# Reading the interface between a minibinder and a Coat F domain protein

The target, a Coat F domain-containing protein from Carboxydocella: MPAKLNDQDLMQLLLSDHKASAQHMLMCVLECANDALRTDCQNILNKTLDHQKQIWQAMNQRGWYQVQAATVQELARVQNQINQATQQLQMQ

The starting design, a 93-residue minibinder: SDDDEEREEKLEKYLKAIKEHKELLEKSPSGKMGEVLKAQFLPYFDRIEKTAKGMSPAFLEVFFNIFNAEEFKEQFEPLLKNKESLSIFFSFF

The site is largely helical. It offers nonpolar side chains such as target Leu14, Met25, Ile44 and Ile55, interspersed with histidines and charged residues. The binder meets it with its second, third and fourth helices and nearby loops.

All structures and binding effects described here are computed predictions, not measurements. Each candidate is built on and compared with the best design so far, called the reference. Substitutions always refer to the binder.

## 1. F92K

Binder Phe92, in the terminal loop, rests against target Glu31. If the binder carried F92K, would its predicted binding get stronger?

No, it would stay about the same. Lysine could pair with the glutamate but finds no lasting partner, and binder Phe72 loses its contact with target His51. The ring at position 92 seems to contribute little. The starting design remains the reference.

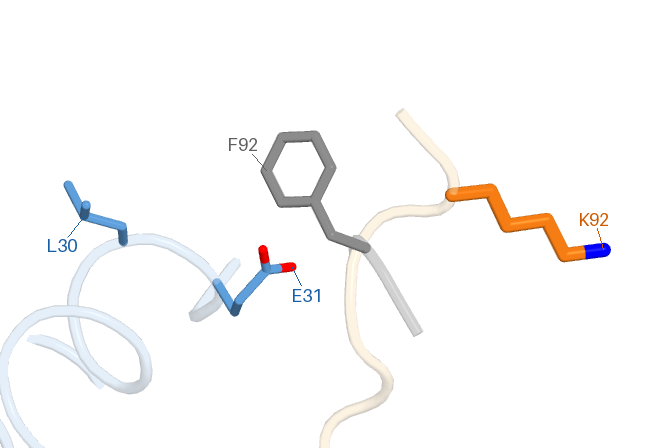
F92K beside target Leu30 and Glu31, with the old side chain gray, the new one orange and target residues blue. Each close-up shows one of several predicted models, with close polar atoms joined by dashes; the discussion ignores those that don't recur across predictions.

## 2. V36Y/F59D

Binder Val36, on helix 2, grazes target Cys28, while Phe59, on helix 3, lies against target Asp7, Met11, Arg62 and Trp64. Does V36Y/F59D favour binding or disfavour it?

It strongly disfavours predicted binding, and the model gives no reliable arrangement of the complex. Tyrosine may crowd its neighbours, or aspartate may be repelled by target Asp7, but the two effects cannot be separated.

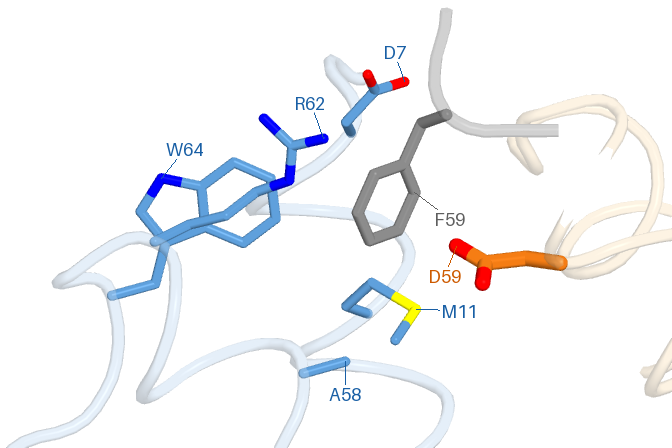
F59D overlaid on the reference pose, with target Asp7, Met11, Arg62 and Trp64.

## 3. Q40N/Y44E

On helix 2, binder Gln40 hydrogen-bonds to target Ser21, and Tyr44 both touches and hydrogen-bonds to target His18. Consider Q40N/Y44E. Does it raise, lower or preserve binding?

It lowers predicted binding sharply, leaving the binder's placement uncertain. Asparagine has less reach than glutamine, and glutamate trades a ring for a charge near target Asp17. Either could be responsible.

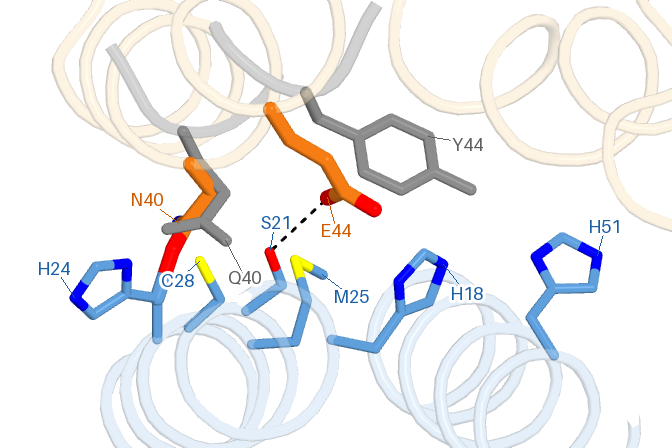
Q40N/Y44E among target His18, Ser21, His24 and Met25.

## 4. F63I/F67L

Binder Phe63, on helix 3, touches target Leu14, and Phe67, in the following loop, touches target Leu14, His18, His51 and Ile55. Would F63I/F67L strengthen binding?

No, it is predicted to weaken instead, and no dependable pose emerges. Both replacements are hydrophobic, so the size or flat shape of at least one ring probably matters.

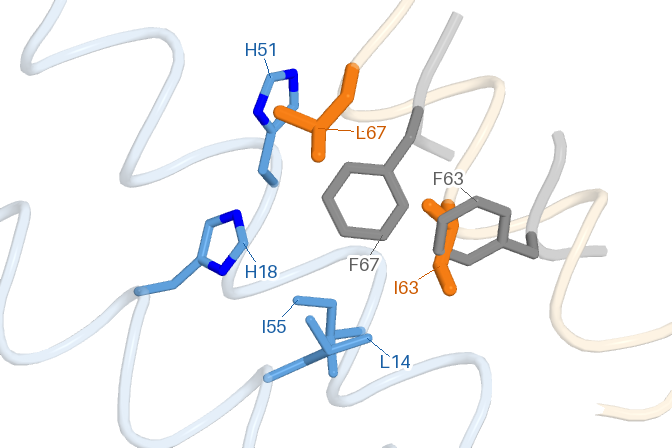
F63I/F67L near target Leu14, His18, His51 and Ile55.

## 5. F41Y/F59L

Binder Phe41, on helix 2, sits against target Met25 and Ile44, and Phe59 covers the patch around target Met11 and Trp64. Is F41Y/F59L favourable or unfavourable?

It is predicted to be strongly unfavourable, with no trustworthy model of the complex. Tyrosine may push a hydroxyl into nonpolar surroundings, and leucine may fit differently from a ring. Even conservative substitutions can be costly, though the share of each is unknown.

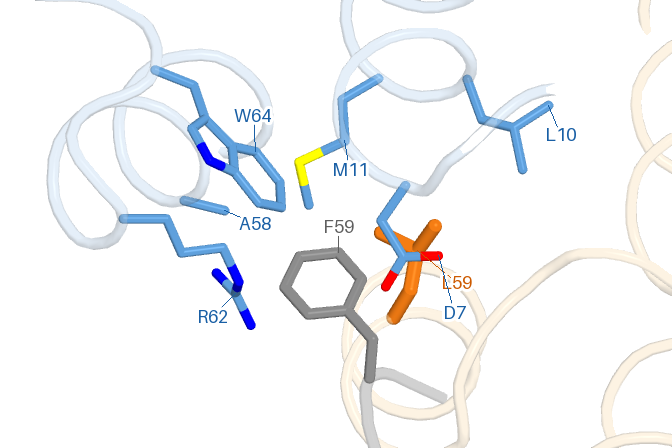
F59L near target Asp7, Met11, Arg62 and Trp64.

## 6. F41S

Consider F41S alone, which replaces the ring lying between target Met25 and Ile44. Does it raise, lower or preserve binding?

It lowers predicted binding, and the binder no longer settles convincingly. Small, polar serine probably leaves this greasy patch uncovered. Here the loss can be assigned to position 41.

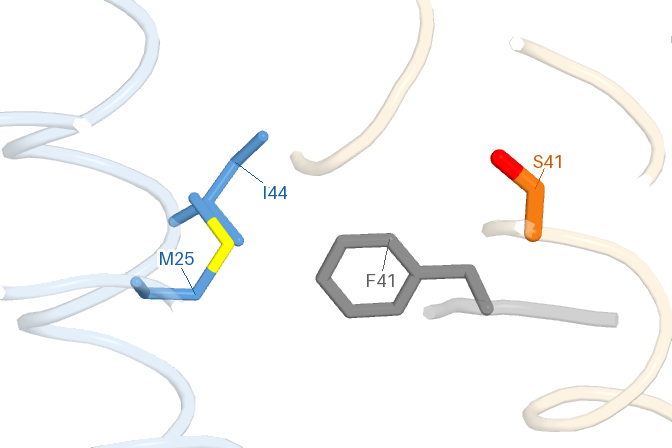
F41S beside target Met25 and Ile44.

## 7. I66T

Binder Ile66, on helix 3, leans against target Gln54 and Ile55. If the binder carried I66T, would its binding get stronger?

No, it is expected to weaken greatly, and the pose becomes unreliable. Threonine keeps the branched shape but is shorter and bears a hydroxyl, which suggests that this spot needs nonpolar bulk.

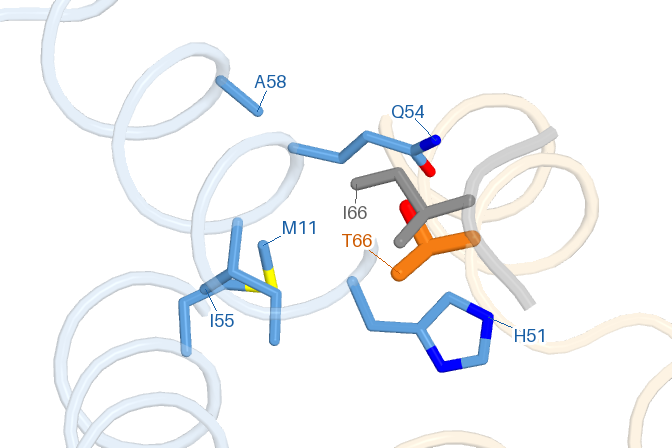
I66T near target His51, Gln54 and Ile55.

## 8. K53R

Binder Lys53, on helix 2, has no lasting contact with the target. Does K53R favour binding or disfavour it?

Neither, the prediction suggests. Arginine also stays clear of the target, although binder Phe72 loses touch with target His51. Keeping the same charge away from the interface probably changes little, and the starting design is still the reference.

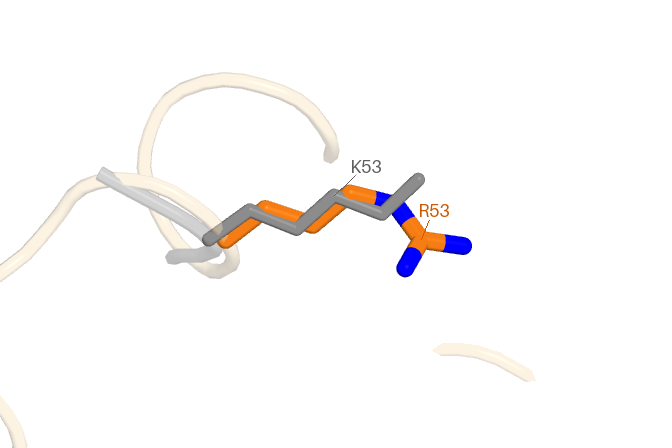
K53R, with no target residue near enough to be drawn.

## 9. N82R

Binder Asn82, in the loop after helix 4, makes no persistent target contact. Consider N82R. Does it raise, lower or preserve binding?

It raises predicted binding. Arginine forms a salt bridge with target Asp40, hydrogen-bonds to the backbone of target Ala36, and lies along target Ala36 and Leu37. Its length and positive charge probably let it reach partners that asparagine cannot. This candidate becomes the reference.

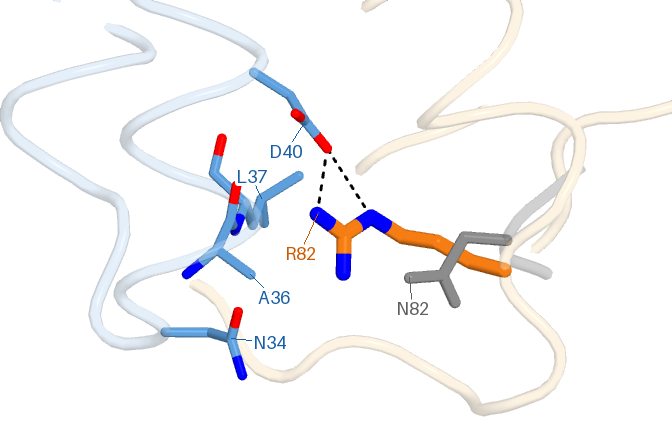
N82R with target Asn34, Ala36, Leu37 and Asp40.

## 10. F76M/P78Y

On helix 4, binder Phe76 touches target Ile44, while Pro78 has no regular target partner. Would F76M/P78Y make binding stronger?

No, predicted binding becomes much weaker, with no clear docking arrangement. Flexible methionine may support the interface less well than a ring, and replacing proline may reshape the helix. This pair cannot distinguish the two.

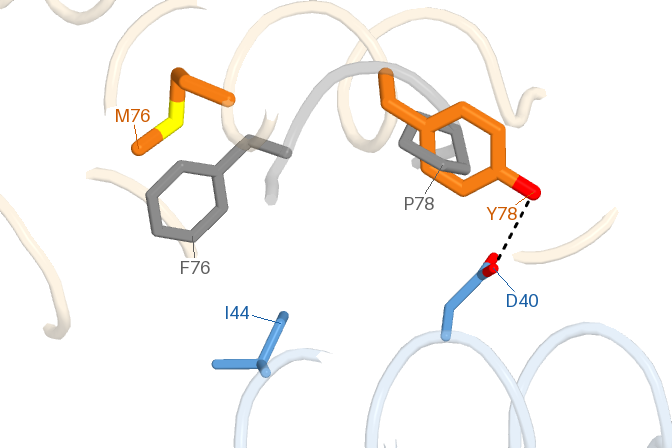
F76M/P78Y near target Asp40 and Ile44.

## 11. S56N/F59D

Binder Ser56, in the loop before helix 3, hydrogen-bonds to target Asp7 through both backbone and side chain. Phe59 touches the same aspartate and its neighbours. Does S56N/F59D favour binding or disfavour it?

It heavily disfavours predicted binding, and the pose is again uncertain. Asparagine may spoil serine's bonding geometry. Both candidates with F59D fare badly, consistent with repulsion from target Asp7, but neither isolates it.

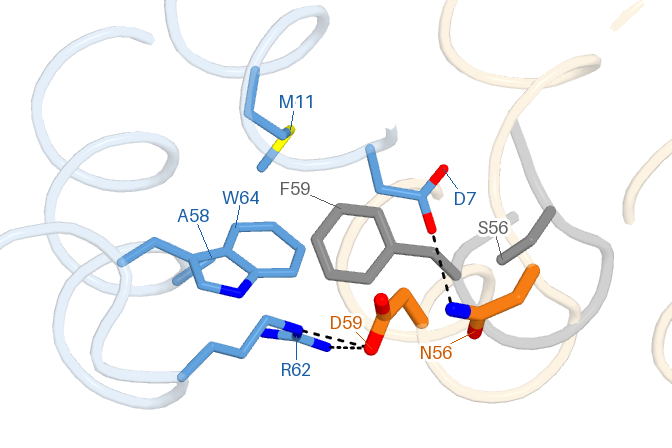
S56N/F59D near target Asp7, Met11, Arg62 and Trp64.

## 12. M33L/F72M

Binder Met33, on helix 2, touches target Leu37, and Phe72, on helix 4, now only brushes target His51. Consider M33L/F72M. Does it raise, lower or preserve binding?

It raises predicted binding greatly. Leu33 just skims target Leu37 and Met72 has no lasting target contact, so direct contacts do not explain the gain. Elsewhere, binder Ile48 meets target Leu14, binder Val62 meets target Arg62, and binder Glu71 hydrogen-bonds to target His51, which loses its bond to the backbone of binder Ile66. The pair may let the helices seat better. Both substitutions enter the reference.

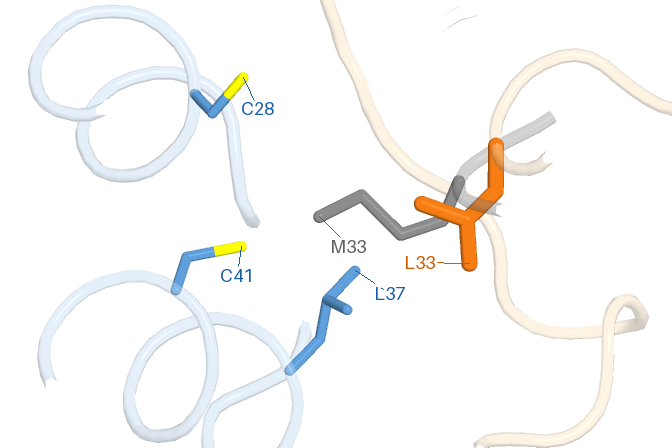
M33L near target Cys28, Leu37 and Cys41.

## 13. F76M

Binder Phe76 still rests against target Ile44. If the binder carried F76M without a change at position 78, would its binding get stronger?

No, it is predicted to weaken severely. Met76 does not hold on to the target, binder Gln40 loses target His24, and binder Phe41 loses target Met25. New contacts around target Leu10, Leu13 and Leu14 do not compensate. The ring probably helps brace this part of the interface, and its loss could also account for candidate 10.

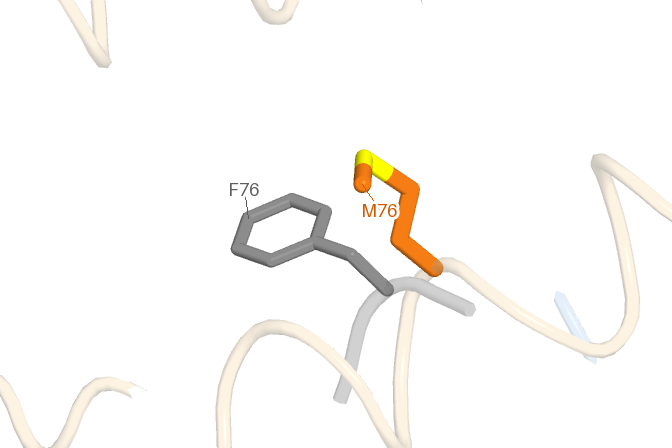
F76M with the reference binder overlaid on the candidate's pose and no target residue near enough to be drawn.

## 14. F59A/R82N

Binder Phe59 touches target Asp7, Met11, Arg62 and Trp64, and Arg82 holds target Ala36, Leu37 and Asp40. Does F59A/R82N favour binding or disfavour it?

Neither, it seems, as predicted binding is about the same. Ala59 keeps only target Asp7, and Asn82 scarcely reaches target Asp40. Binder Thr51 gains target Leu10, while binder Val62 and Phe92 lose target Arg62 and Met27, respectively. Since arginine helped earlier, alanine may be offsetting its removal. The reference is unchanged.

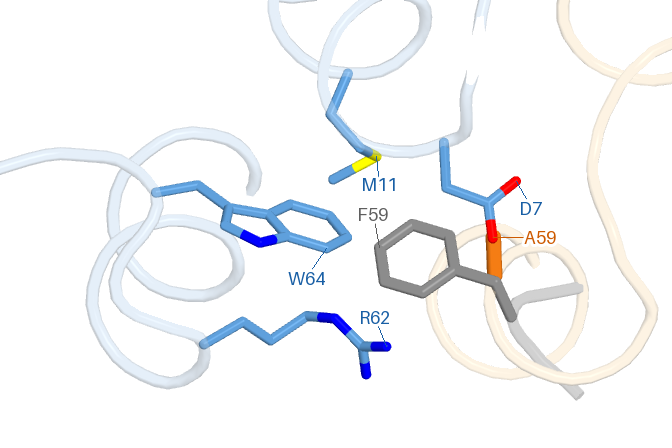
F59A near target Asp7, Met11, Arg62 and Trp64.

## 15. V62E/S91N

Binder Val62, on helix 3, touches target Arg62, and Ser91, in the terminal loop, hydrogen-bonds to target Glu31 through backbone and side chain. Consider V62E/S91N. Does it raise, lower or preserve binding?

It lowers predicted binding. Glu62 forms a salt bridge with target Arg62, but Asn91 lets go of target Glu31. Helix 2 gains some contacts while losing others, including binder Phe41 against target Met25 and binder Ile48 against target Leu14. The new charge pair apparently fails to repay these losses.

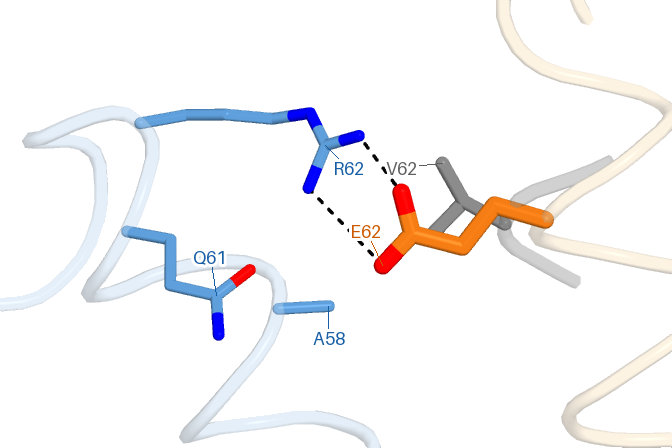
V62E beside target Ala58, Gln61 and Arg62.

## 16. Y44L/F92Y

Binder Tyr44 touches and hydrogen-bonds to target His18, and Phe92 lies against target Met27 and Glu31. Would Y44L/F92Y strengthen binding?

No, predicted binding falls steeply. Leu44 hardly reaches target His18, Tyr92 keeps only target Glu31, and binder Phe41, Ile48 and Val62 lose target contacts. Position 92 tolerated lysine earlier, so losing Tyr44's ring and hydroxyl is the likelier cause, though it is not tested alone.

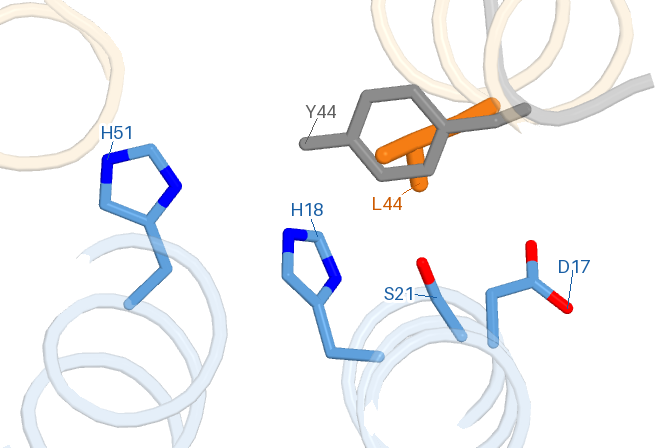
Y44L near target Asp17, His18, Ser21 and His51.

## 17. F59A/N68D

Binder Phe59 spans target Asp7, Met11, Arg62 and Trp64, while Asn68, in the loop after helix 3, has no persistent target contact. Does F59A/N68D favour binding or disfavour it?

It favours predicted binding. Ala59 touches only target Asp7, and Asp68 stays off the target. Binder Thr51 gains target Leu10, as in candidate 14, and binder Leu86 loses target Asn34. A small residue at 59 may let this end settle closer, though Asp68 could also contribute. This candidate, which retains Arg82, becomes the reference.

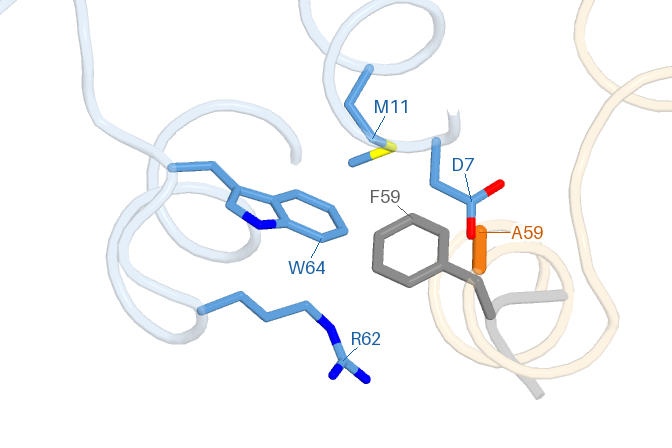
F59A with target Asp7, Met11, Arg62 and Trp64.

## 18. Q40F/P78N

Binder Gln40 now hydrogen-bonds to target His24 and also touches target Met25, while Pro78 grazes target Asp40. Consider Q40F/P78N. Does it raise, lower or preserve binding?

It lowers predicted binding substantially. Phe40 meets target Ser21, Met25 and Ile44 but gives up the hydrogen bond, and Asn78 still only grazes target Asp40. Binder Phe41 loses target Met25, perhaps crowded out by the new ring, and binder Ile48 and Glu71 also lose contacts. Removing the proline may share the blame.

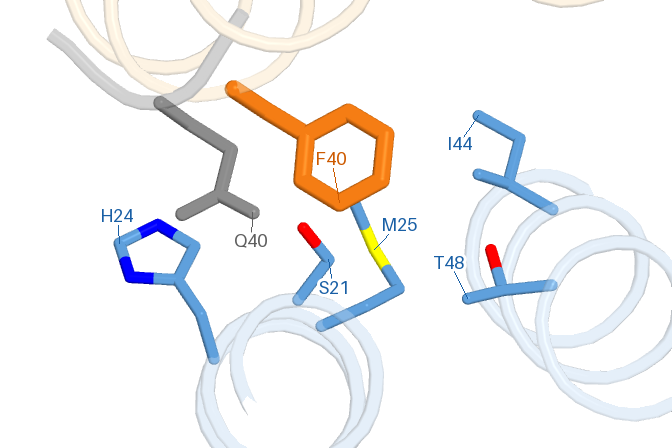
Q40F among target Ser21, His24, Met25 and Ile44.

## 19. Q75L/L86M

Binder Gln75, on helix 4, lies against target Ile44 and Lys47, and the loop residue Leu86 now has no stable target partner. If the binder carried Q75L/L86M, would its binding get stronger?

No, it is expected to weaken instead. Leu75 keeps those neighbours and adds target Asn43, while Met86 remains unengaged. Binder Glu71, however, loses its contact and hydrogen bond with target His51. Leucine may disturb this polar cluster, although an effect of Met86 cannot be excluded.

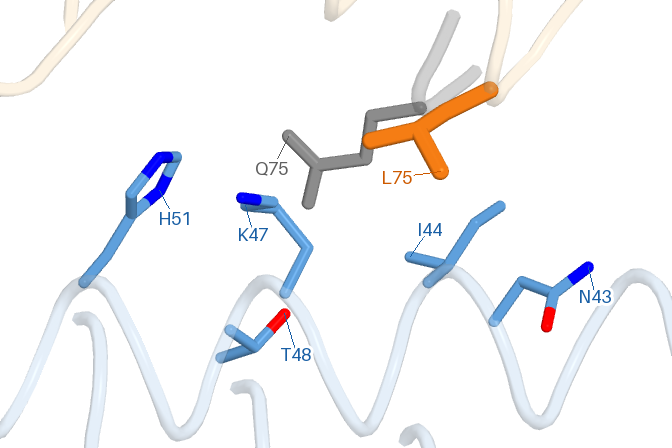
Q75L near target Asn43, Ile44, Lys47 and His51.

## What this target wants from a binder

The best design is candidate 17, carrying M33L/F59A/N68D/F72M/N82R. It has a confidently modelled interface and is predicted to bind far better than the start.

Its sequence: SDDDEEREEKLEKYLKAIKEHKELLEKSPSGKLGEVLKAQFLPYFDRIEKTAKGMSPAALEVFFNIFDAEEMKEQFEPLLKRKESLSIFFSFF

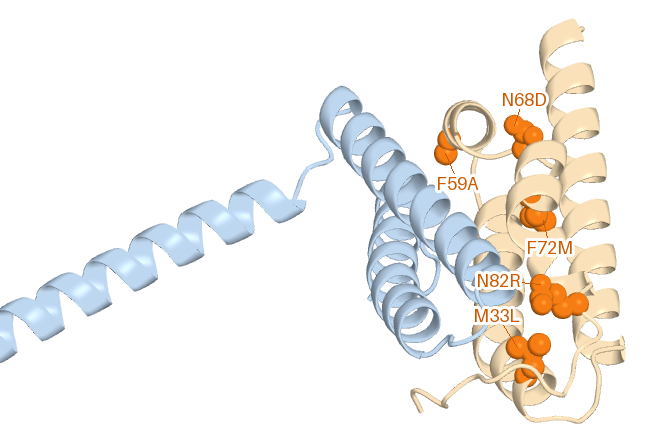
The whole final complex, with the target pale blue, the binder pale orange and side chains that differ from the start as orange spheres.

The predictions favour nonpolar bulk at binder Phe41, against target Met25 and Ile44; Phe76, against target Ile44; and Ile66, against target Gln54 and Ile55. Single substitutions support each of these. Paired substitutions also argue for keeping the rings of binder Phe63 and Phe67, which cover target Leu14, His18, His51 and Ile55.

Among polar groups, the clearest predicted benefit is a long, positive side chain at binder position 82, reaching target Asp40. With less certainty, the predictions favour keeping binder Gln40 for target His24, Tyr44 for target His18, Ser56 for target Asp7, and Glu71 for target Lys47 and His51. Leu33 with Met72, and Ala59 with Asp68, are supported as pairs, while positions 53 and 92 appear tolerant.

The predictions discourage smaller or more polar residues at the nonpolar anchors, methionine at 76, and probably aspartate at 59. An added contact or salt bridge is no guarantee of improvement, especially when established contacts elsewhere are lost.